Side-chain swaps in an antibody Fv against ejaculatory bulb-specific protein 3

The target was ejaculatory bulb-specific protein 3 from Anthophila: MLFAIFAITFAEEEEKYSSKYDDIDIDEILANPKLRNQYLDCYLGRKPCLTADAKYFKDKFPEAMATKCKKCTDKQVIFFDKAVSWFTENEPENWKKIVETAIRDAQNKEKE

The starting Fv, numbered sequentially along each chain, was: VH: QVQLQQPGADLVRPGVSVKLSCKASGYTFSNYNMNWVKQRPGQGLEWIGMIFPIVGFTRLSQKFKDKATLTVDKSSSTAYMQLSSPTSEDSAVYYCARDSSSTFGLAYWGQGTLVTVSA VL: DIVLTQSPASLTVSLGQRATISCRASKSLKSDGSPTVEWYQQKPGQPPKLLIYRTSNLQSGIPARFSGSGSRTDFTLTINPVEADDVATYYCQQGDFFVRTFGGGTKLEIK

Computed backbone of the complex, before any changes:
Amino acid sequence: MLFAIFAITFAEEEEKYSSKYDDIDIDEILANPKLRNQYLDCYLGRKPCLTADAKYFKDKFPEAMATKCKKCTDKQVIFFDKAVSWFTENEPENWKKIVETAIRDAQNKEKE
Amino acid sequence: QVQLQQPGADLVRPGVSVKLSCKASGYTFSNYNMNWVKQRPGQGLEWIGMIFPIVGFTRLSQKFKDKATLTVDKSSSTAYMQLSSPTSEDSAVYYCARDSSSTFGLAYWGQGTLVTVSA
Amino acid sequence: DIVLTQSPASLTVSLGQRATISCRASKSLKSDGSPTVEWYQQKPGQPPKLLIYRTSNLQSGIPARFSGSGSRTDFTLTINPVEADDVATYYCQQGDFFVRTFGGGTKLEIK
């Protein structure tokens, strides 16, 4: 049983983003304007990333947006869905900037 | 209460360009991309392309790159698709459909416009 | 160029039975993560209706008798039990935020 579980997990596993930072509290981040803006400014390159998880997700979010989160862990799908929903409903100008970043990354990847 | 309103039908002469409309309501139009889908009678769904109004970005499938042009009018919350040089192969129902920000599926669809290209 | 092949093209089942619809992608994207599919139901004279997103997630308002599964190139929509209201054509769809591809469709009928 244990051997078969390991073999199945190994054979079925696709390349996914690291789960190292899957313990973040996305609801707390989005609810706190100061914390939310620190993450947004890090993502957009306006200010330094202040936490390891912010730096990690800055590098992944444009690709996750462009690919419908195909490399996301189950928790990361929830994180990105919540973040996207929050910005589209509450801060459309910042949503525009988030989308521009995702499109720019996707276009650069196609030129490679 | 997201709604996408399309005219039910449009009769089109061969070779005369036609511009199909999709009027959105119940959400902030510019924040979501709009997709267009073709369906010939008795046949399946074909993705035509998308437009993302907030940034003016468009993408068309290879099949439709020389057939369709996607535009928007943000002030009226209306997406448009123009068919150039229609032939009988362009006779179909054309849907507009909006992506969902939370699911990335096409969760909201218009009722479709039946385009008939007369001989 | 991903092609989605649905099988069967037409399916007839008895009321209360299980219906299984397959969708196969022409390529696997192992090194680039798992491909996902959406499933839509379309009744005559109506637009398509989203049933399942990201392979296995049930859209809000859809009955739990619909389920999706699969990975890599092979994806399945299951309807169990089949009800009279399920007579429709079913489409799978794959893609990313910018590009989408539909399968050819599977027509479900009740005998």

All structures and binding outcomes described here came from computational prediction, not from measurement.

Round 1 combined VH S102P with VL S31N, and predicted affinity rose. In CDR-H3, VH S102 had only grazed target D81 and S85, whereas the proline rested against D81. In CDR-L1, VL S31 had lacked a steady partner, but the asparagine hydrogen-bonded to the backbone of target E13. VL R72 also reached the backbone of target E12. Either swap could have been responsible, and the pair became the incumbent.

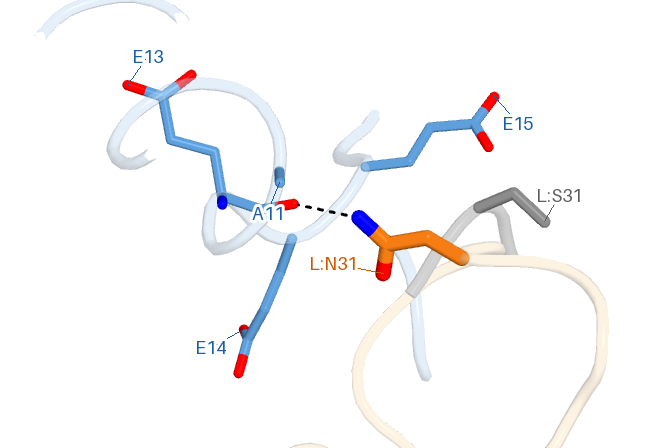
VL S31N beside target E13, E14 and E15, with the old side chain in gray, the new one in orange and target residues in blue. Here and below, any dashes link polar atoms that lie close in one sampled model; the text goes by what most predictions agree on, which may be fewer bonds.

Round 2 tried VH I54E/VL D32N, and predicted affinity fell sharply. VH I54, in CDR-H2, had lain against target K96, and VL D32 had formed a salt bridge with target K70. The variant could not be placed reliably, so its contacts were unknown. Losing a hydrophobic contact and a charge pair together was a plausible cause, but the blame could not be divided. The incumbent stayed.

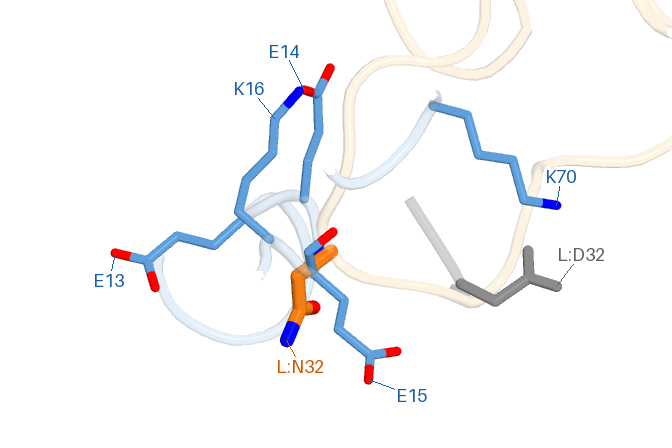
VL D32N near target E14, K16 and K70, with the variant overlaid on the earlier design's pose.

The single swap of round 3, VH T103F, was computed to be highly favorable. The CDR-H3 threonine had made no lasting contact. The phenylalanine settled among target F61, M65, K68, C69, F80, D81 and V84, which suggested a largely hydrophobic pocket that threonine had been too small and polar to fill. Its neighbors adjusted: VH S101 hydrogen-bonded to target D81, VH P102 met target M65, and VH F104 traded packing on target K68 and F80 for D81. This design became the incumbent.

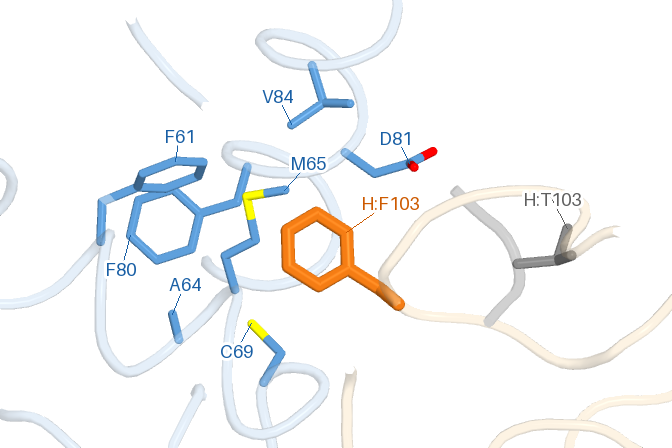
VH T103F among target F61, M65, C69, F80 and V84, with the old binder overlaid on the new pose.

With VH D99E/VL T36I in round 4, predicted affinity rose. Neither aspartate nor glutamate at VH 99 touched the target steadily. In CDR-L1, VL T36 had also been idle, but isoleucine leaned on target K70, whose long hydrocarbon stem can suit a nonpolar neighbor. That contact offered the more visible explanation, although an indirect contribution from VH E99 could not be excluded. Both swaps were carried forward.

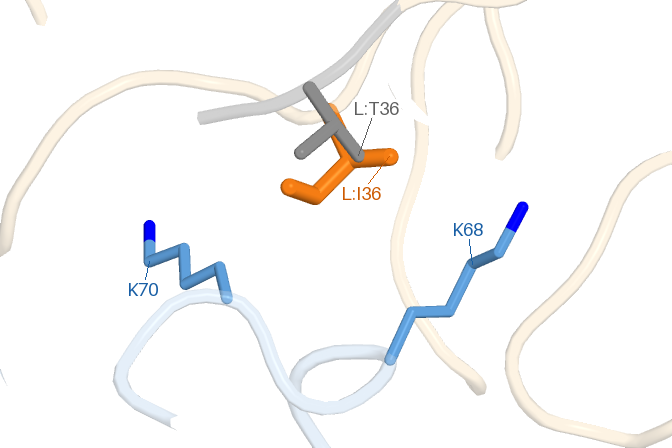
VL T36I alongside target K68 and K70.

Round 5, VL E38Y/R100S, left predicted affinity about level. VL E38 had by then only brushed target K68, and the tyrosine packed against it. The serine removed the positive charge that VL R100 had held near the same lysine, but found no partner. These apparent gains came with the loss of a backbone hydrogen bond between VH F104 and target K68, which may have offset them. Neither swap was kept.

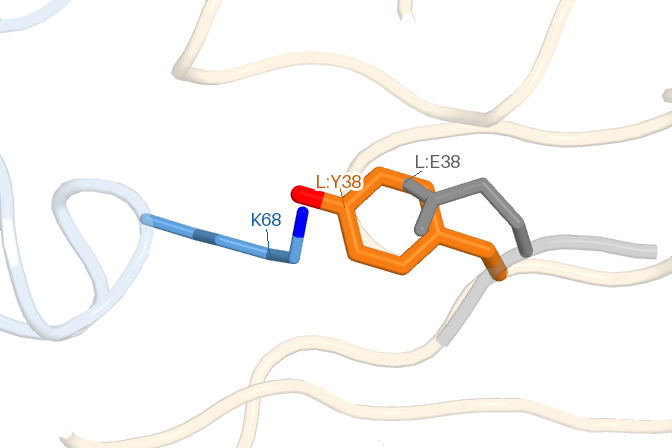
VL E38Y next to target K68.

VH S101W, in round 6, was computed to be roughly neutral. The serine's hydrogen bond to target D81 gave way to tryptophan packing on target M65 and W95, while VH N31 and F52 lost their hold on W95. The large ring seemed to replace existing contacts more than add to them, and the incumbent stood.

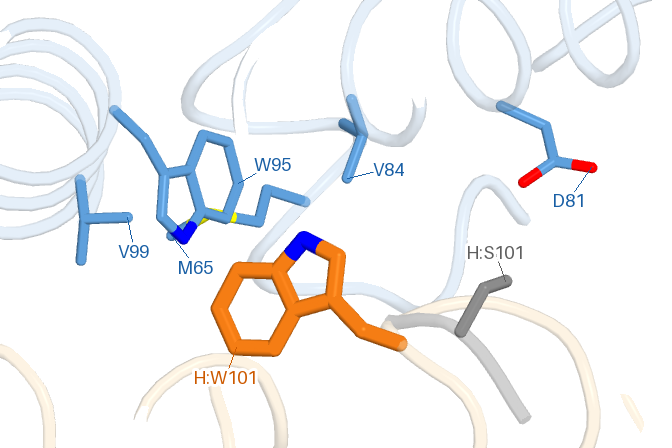
VH S101W with target M65, D81, V84, W95 and V99.

Round 7 made the CDR-H2 swap VH V55F, which was computed to be unfavorable. Valine had sat against target V99 and E100; phenylalanine kept these and extended to K96 and I103. Meanwhile VH N31 and F52 let go of target W95. The bulkier ring may have nudged the binder along this helix, although the same losses had carried no net cost in round 6, so the contacts did not fully explain the result. Valine was retained.

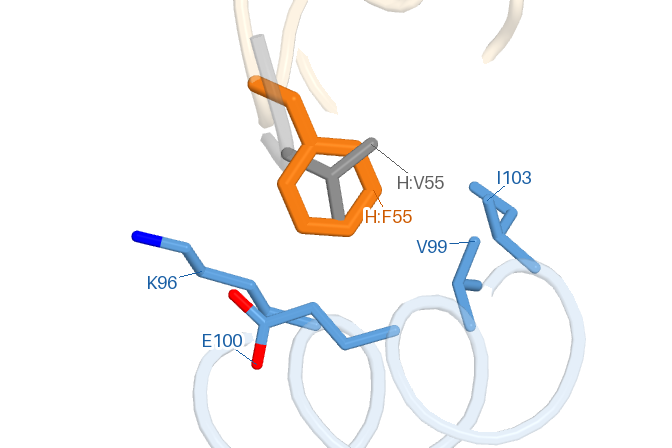
VH V55F facing target K96, V99, E100 and I103.

Predicted affinity hardly moved in round 8, with VH S101G/F104L. Glycine gave up the serine's hydrogen bond to target D81. Leucine lost the phenylalanine's packing on target V77 and D81 but preserved the backbone hydrogen bond to K68. Elsewhere, VL D96 gained a salt bridge with target K70. Either the lost contacts mattered little or the gains compensated. The incumbent was unchanged.

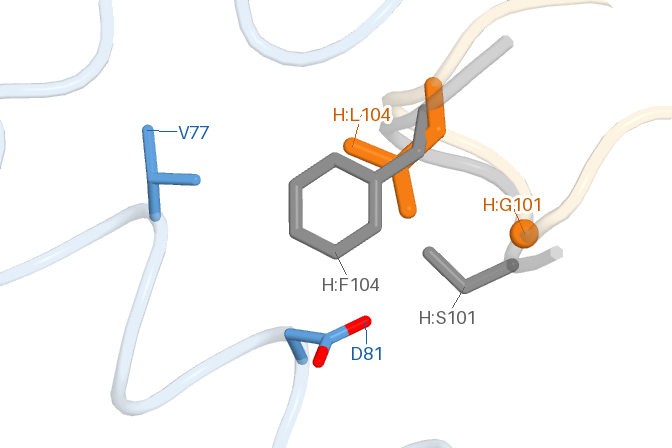
VH S101G/F104L near target V77 and D81.

Round 9 paired VH N33D with VL F97L and was computed to make little difference. VH 33, in CDR-H1, had no steady contact in either form. In CDR-L3, VL F97 had packed on target M65, A66 and I103, whereas leucine kept only the backbone-to-backbone hydrogen bond with A66. That bond, which needs no particular side chain, may have mattered more than the ring. The pair was set aside.

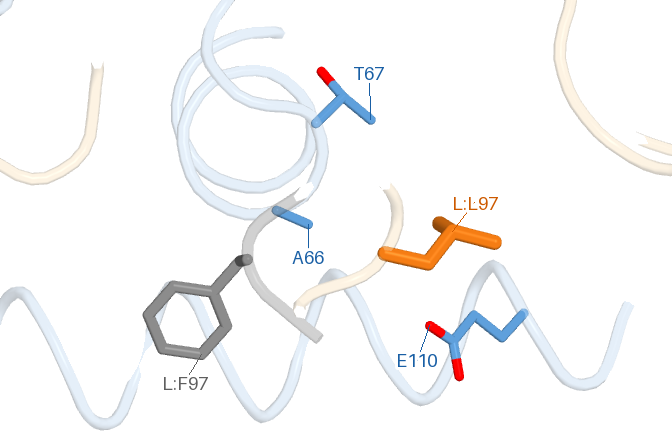
VL F97L near target A66, T67 and E110, with the old binder overlaid on the new pose.

In round 10, VL R100I produced no clear change in predicted affinity. Isoleucine removed the CDR-L3 positive charge near target K68 without making a contact, and VL D32 lost a backbone hydrogen bond to target K70. Together with round 5, this suggested that the like-charge pairing was a minor burden at most. Arginine stayed.

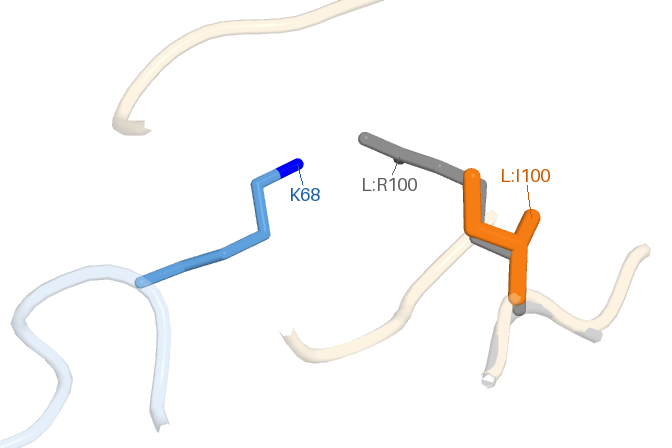
VL R100I in the vicinity of target K68.

VH P102V followed in round 11, and predicted affinity held steady. In the incumbent, the proline lay against target M65, V84 and W95; valine touched only M65. VH F103 lost its contact with that methionine while VH F52 picked one up. A small nonpolar substitute thus appeared tolerable, but it did not displace the incumbent.

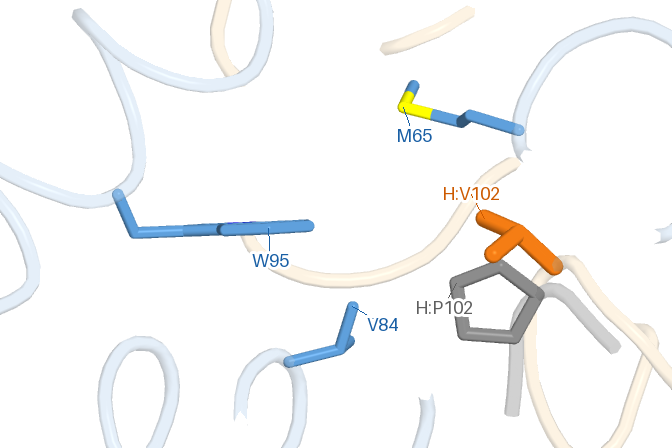
VH P102V with target M65, V84 and W95.

Round 12, VH V55L/VL F97Y, was computed to be strongly unfavorable. VH V55 had contacted target V99 and E100, and VL F97 had covered target M65, A66 and I103, but no trustworthy pose emerged for the variant. Leucine might have crowded the helix, as suspected for phenylalanine in round 7, or the tyrosine hydroxyl might have fitted poorly against a nonpolar patch. The effects could not be separated, and both swaps were dropped.

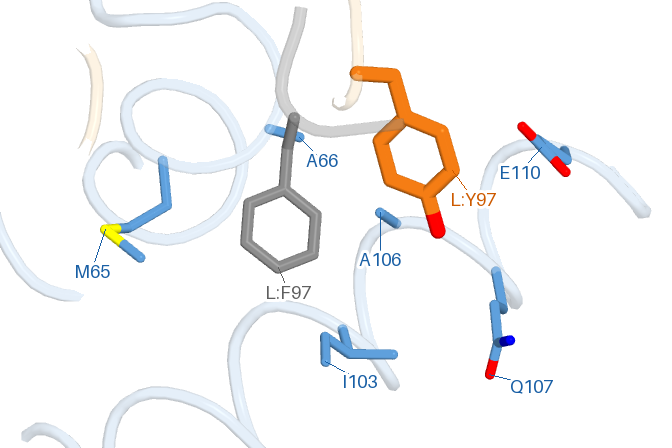
VL F97Y near target M65, A66, I103 and A106, with the variant overlaid on the earlier design's pose.

For VH Y32W/VL F97I in round 13, predicted affinity was essentially unchanged. The CDR-H1 tyrosine had scarcely reached target T88, whereas tryptophan packed on both V84 and T88. The isoleucine kept the packing and backbone hydrogen bond with target A66 but relinquished M65 and I103. A gain on VH may have balanced a loss on VL, or both may have been unimportant. The incumbent remained.

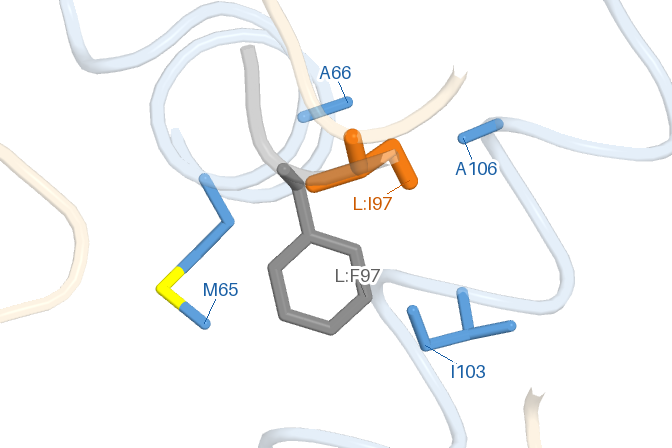
VL F97I beside target M65, A66, I103 and A106.

Round 14 introduced VH F52L/VL I36R, and predicted affinity fell. In CDR-H2, the phenylalanine had spanned target W95 and V99, but leucine reached only V99. The arginine replaced isoleucine's packing on target K70 with a hydrogen bond to its backbone and a salt bridge to target E14, while also approaching the like charge of target K16. The new polar contacts apparently did not repay the lost packing and possible repulsion. Neither swap was tested alone, and neither was kept.

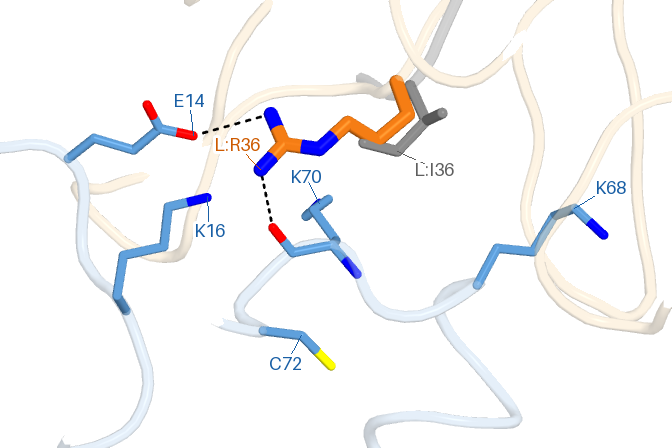
VL I36R among target E14, K16, K68 and K70.

VH G105D/VL G33S, in round 15, was computed to be about neutral. VH G105 had made no steady contact, and the aspartate lay against target K68 without forming a salt bridge. VL G33 had skimmed target E15 and K70, whereas serine packed on K71. Possibly offsetting these additions, VH N31 lost target W95 and VH F103 lost K68. The incumbent held.

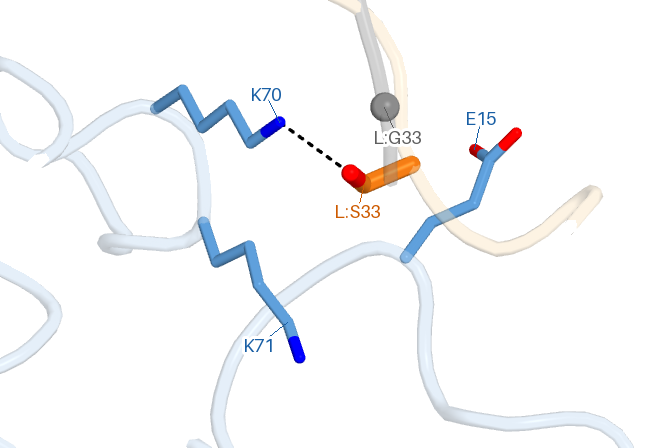
VL G33S near target E15, K70 and K71.

The best design overall was the incumbent from round 4, carrying VH D99E/S102P/T103F and VL S31N/T36I. Its modelled interface was confident, and its predicted affinity was far above that of the starting Fv.

Its sequence was: VH: QVQLQQPGADLVRPGVSVKLSCKASGYTFSNYNMNWVKQRPGQGLEWIGMIFPIVGFTRLSQKFKDKATLTVDKSSSTAYMQLSSPTSEDSAVYYCARESSPFFGLAYWGQGTLVTVSA VL: DIVLTQSPASLTVSLGQRATISCRASKSLKNDGSPIVEWYQQKPGQPPKLLIYRTSNLQSGIPARFSGSGSRTDFTLTINPVEADDVATYYCQQGDFFVRTFGGGTKLEIK

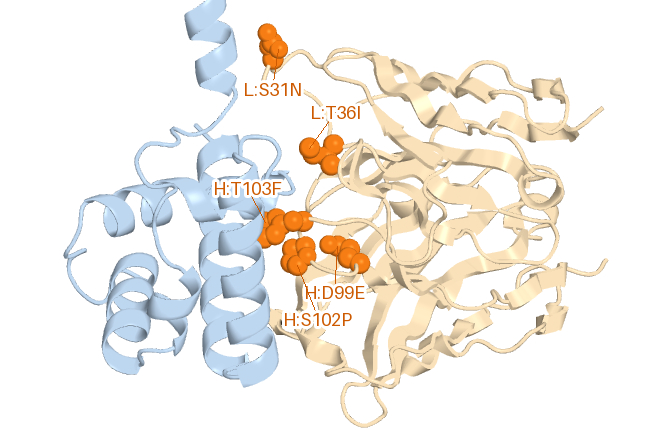
The whole final complex, with the target in pale blue, the binder in pale orange and side chains that differ from the start as orange spheres.

Above all, the predictions favored a large hydrophobic side chain, here phenylalanine, at VH 103 to fill the pocket around target F61, M65, F80 and V84. Beside it, proline or valine suited VH 102, while VH 101 accepted very different sizes. Along the target helix from W95 to I103, the favored design used nonpolar VH F52, I54, V55 and F57. Around the target's K68 to K71 loop, it held backbone hydrogen bonds from VH F104 and VL R54, with acidic VL D32 and nonpolar VL I36 meeting K70. VL 97 kept its backbone bond to target A66 as phenylalanine, leucine or isoleucine.

The predictions argued against enlarging VH V55. They also disfavored, though only as parts of pairs, acid at VH 54, loss of charge at VL 32, a smaller side chain at VH 52, arginine at VL 36 and tyrosine at VL 97. Extra contacts at the rim and removal of the like charge near target K68 brought no computed benefit; the clearest gain came from filling the pocket.